How does a small protein grip a surface where charged side chains are interspersed with greasy ones? Covering nonpolar atoms is generally favorable, but taking water away from a charge has a cost unless a partner replaces it. This site on a TetR/AcrR family transcriptional regulator from Paenibacillus poses that problem for a three-helix minibinder.

Target sequence: MERLTDQSPNKSKSKMLKKLAGVTKKEGFQSLRMDDIAKAMDVSRATMYKYFSSKDEVVEALVGTYEDYIDGLVLETTQGEESSFGTRFQRLFEQSIMLIESVTDVFLRDLQLAYPELFGHIKEAMHRRERKMVEFYQDGMKRGVFNQVNVKFLLLQDDVMLREILTAKYIMFNETTLEQVLRDYYDFKKVQLFKAEKLALVNDTELEPIMEHILQKYKQNVV

Starting binder: MDEELVNRLLNLLFFFGSDDDDDGELDYEEARRMIRSYLEYNPEDGVDFDDVERRYRASQREQ

The predicted pose of the binder on its target:
Amino acid sequence: MERLTDQSPNKSKSKMLKKLAGVTKKEGFQSLRMDDIAKAMDVSRATMYKYFSSKDEVVEALVGTYEDYIDGLVLETTQGEESSFGTRFQRLFEQSIMLIESVTDVFLRDLQLAYPELFGHIKEAMHRRERKMVEFYQDGMKRGVFNQVNVKFLLLQDDVMLREILTAKYIMFNETTLEQVLRDYYDFKKVQLFKAEKLALVNDTELEPIMEHILQKYKQNVV
Amino acid sequence: MDEELVNRLLNLLFFFGSDDDDDGELDYEEARRMIRSYLEYNPEDGVDFDDVERRYRASQREQ
């Protein structure tokens, strides 16, 4: 994080932050005191204070990790060929879902209320990623791979649809499964986006490892 | 080489690779692919993916 005085790699600190992230993405952090944070990190208070002197420092470190994660989400390839669009579509699908899973609405709400400057930093990172998504969509349309559609509407659709269809409420009310919902959205988006004569660019067997990763990650959230 | 970028990328690998549950290896492999793609697309940063991975592997042996 650019505002930290020490940016040295730290395996122990990162491990502690990962464990805390598992709690805060479900519950937020507003009600957490330093004792709760140490418990979530699975370390003693003494150990926690060795790395973090305050809740502010913990939140700053976690936000910095999320910023770096978001900035690392790349949709472009060095090839830039028409044949890359299938893989890039699948990358976008996975990235979008994993981002919603990792940087949750409850975390962002707590951040906006308690740390508006840090909230601004995450929103700026999300805006930078949105620009990469616009470039991907526009490139596919320019090259005649994608149907000509409103790019801003595609962005809104992904944001609204994914946040809704991935909820337990939606899945229960519609008597479906997370896996089925993900496959349905993937198929819907693929047919919506690709011109019919370009659908062969998407190798659907490559979806399976993506599904395994997503389903395994959401399985953790049940416990 | 941009050492601050290298350090931030190492911390991402530590963050994703530190998962003690069933999906830790899957998270690490995805983070690895993400970082590799990022560096390949941004060659002007002057950071070599092999160096980042070498540093990560070295830290795993120190334990």
């Amino acid at each position: 994080m650019e505002r930290l005085t020490d940016q040295s790699p730290n395996k122990s600190k990162s491990k502690m932050l990962k464990k805390l992230a598992g709690v805060t993405k479900k519950e937020g952090f507003q009600s957490l005191r330093m004792d709760d944070i140490a418990k979530a990190m699975d370390v003693s208070r003494a150990t926690m204070y060795k790395y973090f002197s305050s809740k502010d420092e913990v939140v700053e470190a976690l936000v910095g990790t999320y910023e770096d994660y978001i900035d690392g989400l790349v949709l472009e390839t060095t090839q830039g060929e028409e044949s890359s669009f299938g893989t890039r579509f699948q990358r976008l699908f996975e990235q979008s879902i994993m981002l919603i899973e990792s940087v949750t609405d409850v975390f962002l709400r707590d951040l906006q209320l308690a740390y508006p400057e840090l909230f601004g930093h995450i929103k700026e990172a999300m805006h930078r990623r949105e620009r990469k998504m616009v470039e991907f969509y526009q490139d596919g349309m320019k090259r005649g791979v994608f149907n000509q559609v409103n790019v801003k509407f595609l962005l809104l659709q992904d944001d609204v649809m994914l946040r809704e269809i991935l909820t337990a409420k939606y899945i229960m009310f519609n008597e479906t499964t997370l896996e089925q919902v993900l496959r349905d959205y993937y198929d819907f988006k693929k047919v919506q986006l690709f011109k019919a004569e370009k659908l062969a660019l998407v190798n659907d067997t490559e979806l399976e490892p993506i599904m395994e990763h997503i389903l395994q990650k959401y399985k953790q959230n049940v416990v | 080489m941009d050492e601050e970028l290298v350090n931030r990328l190492l911390n991402l690998l530590f963050f994703f690779g530190s998962d003690d549950d069933d999906d830790g290896e899957l998270d690490y492999e995805e983070a690895r692919r993400m970082i590799r793609s990022y560096l390949e697309y941004n060659p002007e940063d002057g950071v070599d993916f092999d160096d980042v991975e070498r540093r990560y592997r070295a830290s795993q042996r120190e334990q």

The structures and outcomes here are a computer model's view of the interface, not laboratory measurements. Each variant is built from and compared with the reference, the best design so far, and its substitutions carry forward only if it becomes the new reference.

## Variant 1: R8S+F16Q+L26F

The binder's Arg8 forms a salt bridge with target Asp68, while its Phe16 and Leu26 rest against target Tyr69 and Gln216, respectively. What happens when all three change?

Prediction: The variant is a far poorer predicted binder, with no reliable placement on the target. Losing the salt bridge or the aromatic contact could be responsible, as could added bulk at position 26; the effects cannot be separated.

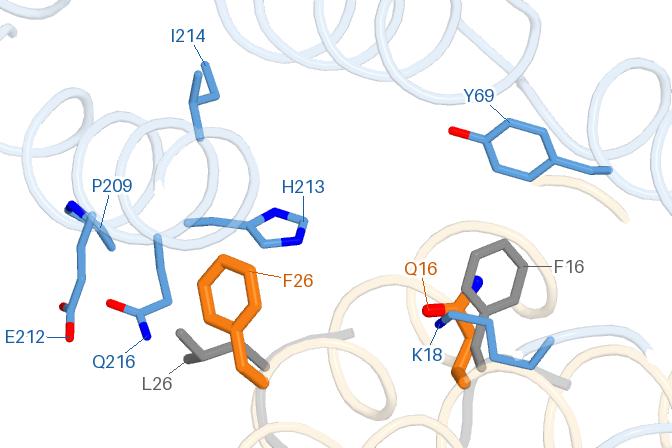
F16Q and L26F laid onto the reference pose near target Tyr69, His213 and Gln216, with old side chains gray, new ones orange and target residues blue. Only one of the repeated predictions is pictured each time, with dashes for its possible hydrogen bonds; a bond that most other predictions lack is treated as absent in the text.

## Variant 2: F15I

Phe15, in the binder's first helix, nestles against target Leu17, Lys18, Ala21 and Thr65. How does isoleucine fare there?

Prediction: It comes out far behind in the prediction, and the binder's position becomes uncertain. Isoleucine is hydrophobic too, but shorter and branched near the backbone, so it probably cannot fill the space the flat ring occupies.

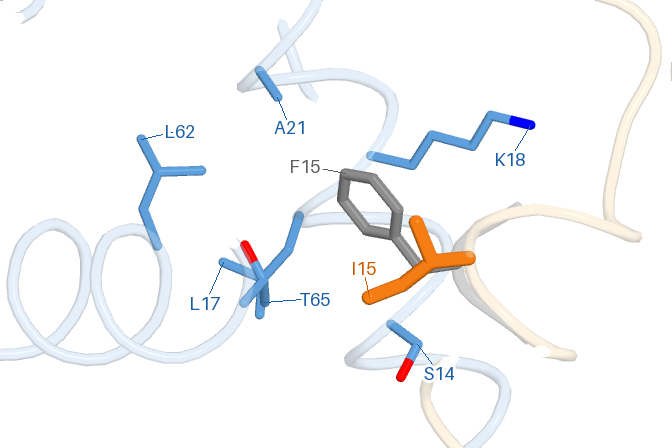
F15I beside target Leu17, Lys18, Ala21 and Thr65.

## Variant 3: F15M

What if flexible methionine takes over the same ring's place against target Leu17, Lys18, Ala21 and Thr65?

Prediction: Predicted binding is again much weaker, and no dependable complex emerges. Since neither a branched nor a pliable nonpolar chain will do, this patch seems to need the ring's size and shape.

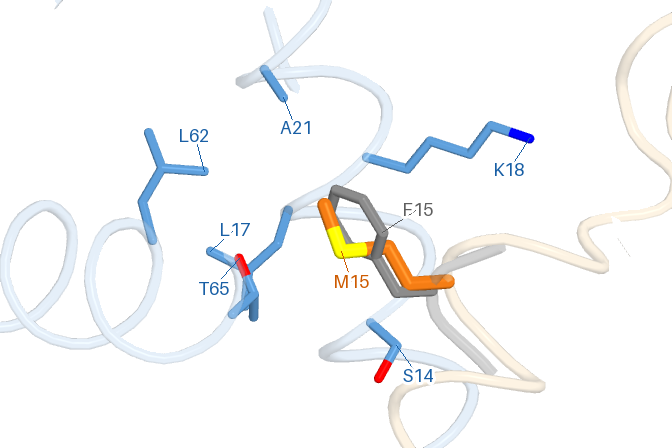
F15M beside target Leu17, Lys18, Ala21 and Thr65.

## Variant 4: L12A

One helical turn away, binder Leu12 lies against target Asp68 and Tyr69. What does trimming it to alanine do?

Prediction: The result is a much poorer predicted binder that the model cannot place with confidence. Alanine suits helices well, so lost packing is a likelier cause than a disrupted helix.

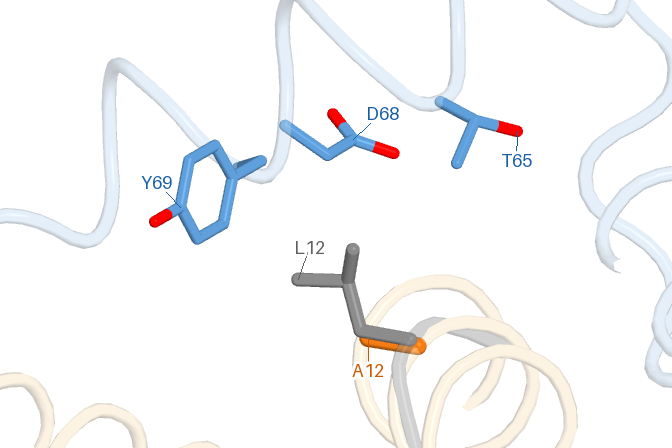
L12A with target Thr65, Asp68 and Tyr69.

## Variant 5: E4Q+D19S+D22Q

In the binder, first-helix Glu4 grazes target Gln7, loop residue Asp19 has no regular partner, and second-helix Asp22 brushes target Gln216. Does neutralizing these acids matter?

Prediction: Predicted binding is about the same. Binder Gln4 hydrogen-bonds to target Gln7, but hydrogen bonds to target Ser14 and His213 disappear elsewhere. The gains and losses may offset each other.

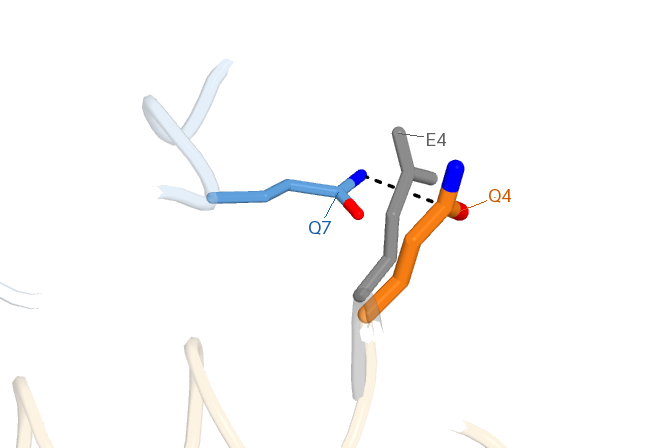
E4Q next to target Gln7.

## Variant 6: E4D

Binder Glu4 only just reaches target Gln7. What comes of shortening it while keeping its charge?

Prediction: The variant comes out level in the prediction. Asp4 now skims target Arg3, suggesting that this position is too peripheral to contribute much.

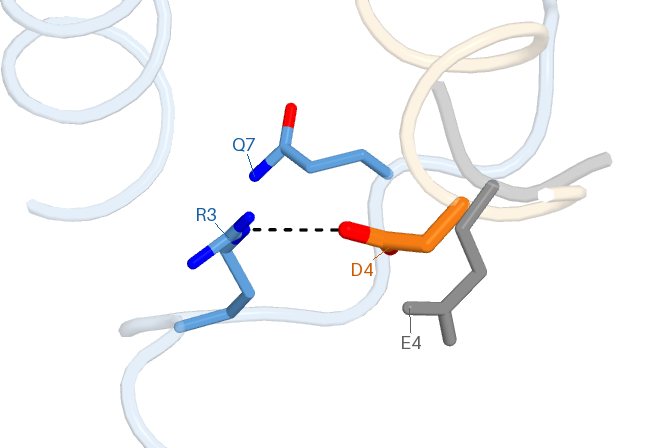
E4D near target Arg3 and Gln7.

## Variant 7: D19M

Asp19, in the loop after the binder's first helix, makes no lasting contact with the target. What would a long nonpolar side chain do here?

Prediction: Predicted binding hardly changes. Met19 leans on target Lys18 and Lys19, and binder Asp23 pairs with target Lys219, but binder Asp20 loses its salt bridge to target Lys19. The loop region appears to trade one set of contacts for a comparable one.

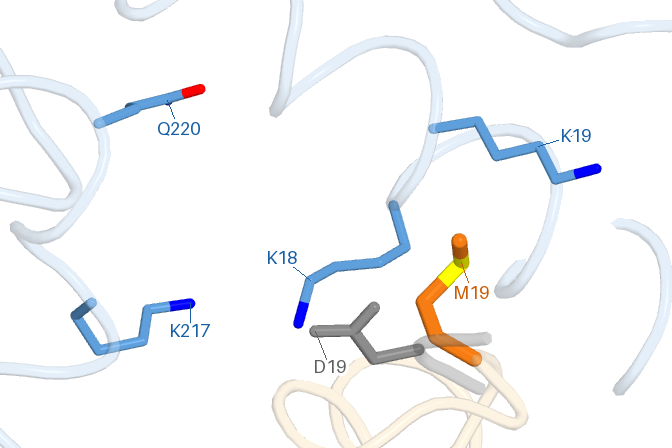
D19M with target Lys18, Lys19, Lys217 and Gln220.

## Variant 8: Q60N

From the binder's third helix, Gln60 hydrogen-bonds to target Lys11. How does a shorter amide compare?

Prediction: It gives an equivalent predicted binder. Asn60 keeps the hydrogen bond, plausibly because the flexible lysine accommodates either length.

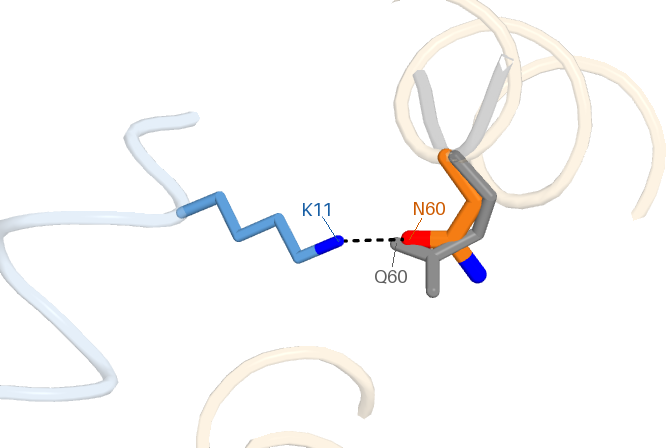
Q60N next to target Lys11.

## Variant 9: L10I+F15M+Q60D

Binder Leu10 touches target Pro9, Phe15 occupies the patch around target Leu17 and Ala21, and Gln60 bonds to target Lys11. What is the effect of replacing them together?

Prediction: Predicted binding is weaker, with no trustworthy pose to inspect. F15M is the natural suspect because it was harmful alone, though the roles of the other substitutions remain unresolved.

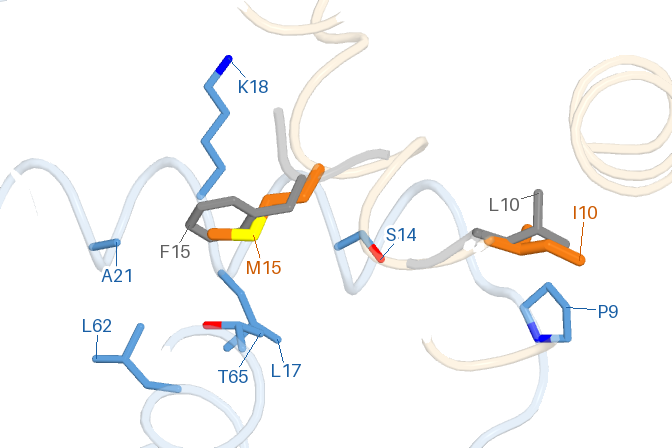
F15M and L10I with target Pro9, Leu17, Lys18, Ala21 and Thr65.

## Variant 10: E30T

Glu30, in the binder's second helix, contacts target His213 and sits close to another negative charge, target Glu94. What happens with small, neutral threonine?

Prediction: The variant roughly ties with the reference in the prediction. Thr30 hydrogen-bonds to target His213, and binder Ser37 to target Arg91. Relieving the charge repulsion is apparently not enough to make a difference.

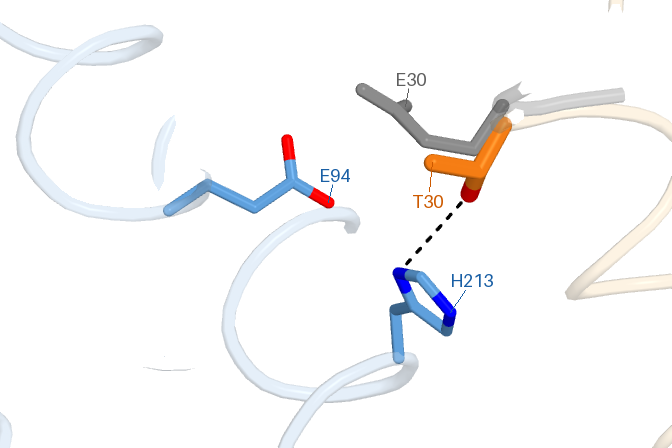
E30T with target Glu94 and His213.

## Variant 11: E30F

And if binder Glu30, against target His213 and near target Glu94, becomes phenylalanine?

Prediction: This is a far better predicted binder, and it becomes the reference. The ring fits against target Tyr69, Glu94, Met98 and His213, while binder Arg33 gains a salt bridge to target Glu94. Threonine also removed the charge, so the advantage probably comes from filling a partly hydrophobic hollow, perhaps helped by the new ion pair.

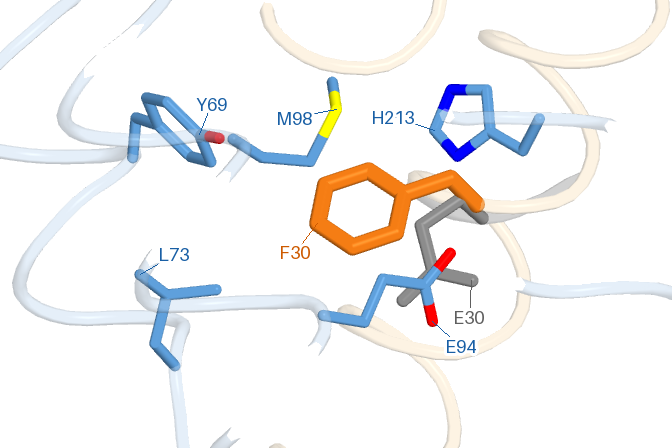
E30F among target Tyr69, Leu73, Glu94, Met98 and His213.

## Variant 12: F14Y+G24D+S59A

Phe14 in the binder's first helix lies along target Asn10 and Lys11. Gly24 in its second has no consistent contact, and Ser59 in its third grazes target Lys11. How do these substitutions play out on top of E30F?

Prediction: Predicted binding is stronger, and all three join E30F in the reference. Tyr14 extends its packing to target Ser14, and Asp24 takes over the salt bridge to target Lys18 from binder Asp27. Ala59 stays marginal. Wider packing, a better placed charge or steadier helices could each help, but no substitution can be credited individually.

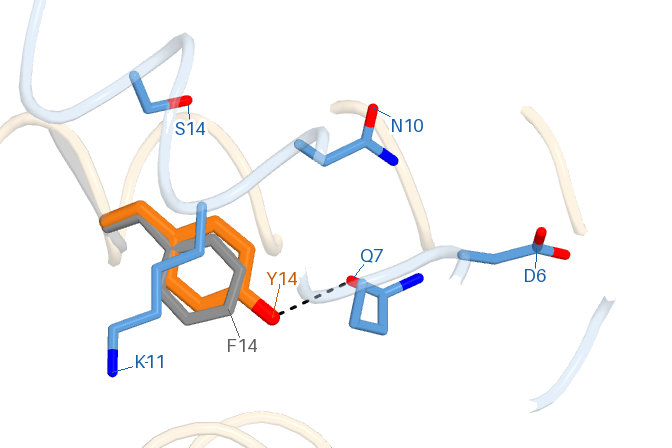
F14Y with target Asn10, Lys11 and Ser14.

## Variant 13: D23I+F30Y+Y38F

Along the binder's second helix, Asp23 makes backbone hydrogen bonds with target Gln216 and Gln220, Phe30 fills the hollow by target Tyr69, and Tyr38 covers target Gly72 and Val74. What follows from swapping the acid for isoleucine and exchanging the ring types?

Prediction: Predicted binding stays much as it was. Ile23 packs against target Gln216, Lys217 and Gln220 in place of those bonds. Tyr30 keeps the ring's contacts and adds a hydrogen bond to target Tyr69, while Phe38 retains the same neighbors. Preserved ring packing may matter more than the hydroxyl groups.

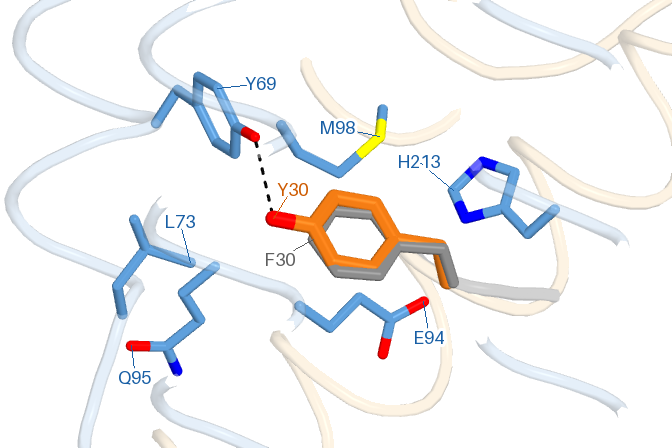
F30Y among target Tyr69, Glu94, Met98 and His213.

## Variant 14: Y38F

Binder Tyr38 rests on target Gly72 and Val74. What does removing only its hydroxyl do?

Prediction: The variant is neither a better nor a poorer predicted binder. Phe38 touches the same residues, so the hydroxyl looks dispensable.

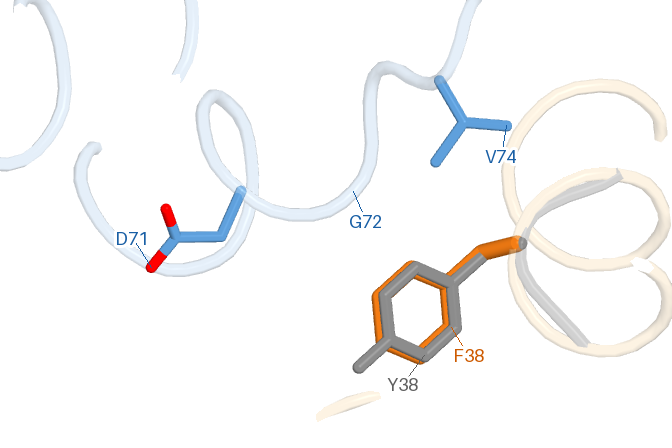
Y38F with target Asp71, Gly72 and Val74.

## Variant 15: G17A+Y41A+Q60M

The binder's loop residue Gly17 makes a backbone hydrogen bond with target Lys18, its second-helix Tyr41 meets target Glu76, and its Gln60 bonds to target Lys11. How do nonpolar replacements fare?

Prediction: They finish about even with the reference in the prediction. Ala17 keeps the backbone bond, Ala41 only brushes target Val74 and Glu76, and Met60 lies against target Lys11. The lost interactions may be minor, or balanced by gains such as a hydrogen bond from binder Asp24 to target Gln220.

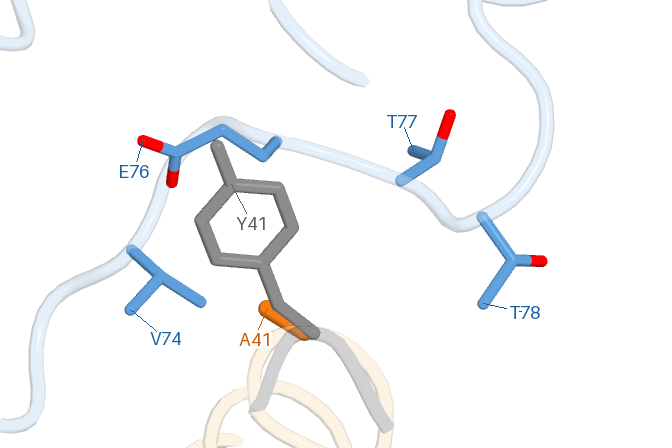
Y41A near target Val74, Glu76, Thr77 and Thr78.

## What this target wants

The best design overall is variant 12, which carries F14Y+G24D+E30F+S59A. It is a far better predicted binder than the start, with a confidently modelled interface.

Final sequence: MDEELVNRLLNLLYFFGSDDDDDDELDYEFARRMIRSYLEYNPEDGVDFDDVERRYRAAQREQ

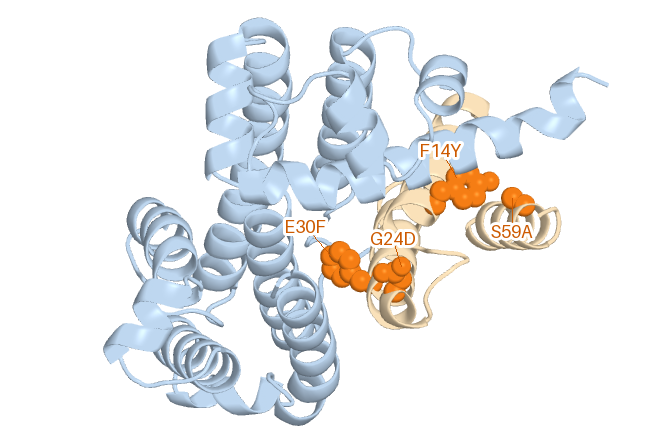
The final complex, with the target pale blue, the binder pale orange and side chains that differ from the start as orange spheres.

The predictions favor hydrophobic anchors on the binder's first two helices. The first needs phenylalanine at 15, against target Leu17, Lys18, Ala21 and Thr65, and leucine's bulk at 12, against target Asp68 and Tyr69. The second does best with an aromatic ring at 30, among target Tyr69, Glu94, Met98 and His213. Phenylalanine brings the large gain there, and tyrosine appears tolerated.

Around these anchors, the favored design pairs opposite charges: binder Arg8, Asp24, Asp27 and Arg33 meet target Asp68, Lys18, Lys217 and Glu94, respectively. Binder Tyr14, Asp24 and Ala59 are supported as a group, while positions 4, 19, 38 and 60 accept the single substitutions tried with little effect.

The predictions argue against aliphatic replacements for binder Phe15, shrinking Leu12 to alanine, and the combination R8S+F16Q+L26F. They also give little reward for extra contacts at the rim, favoring side chains shaped to fill the target's nonpolar patches.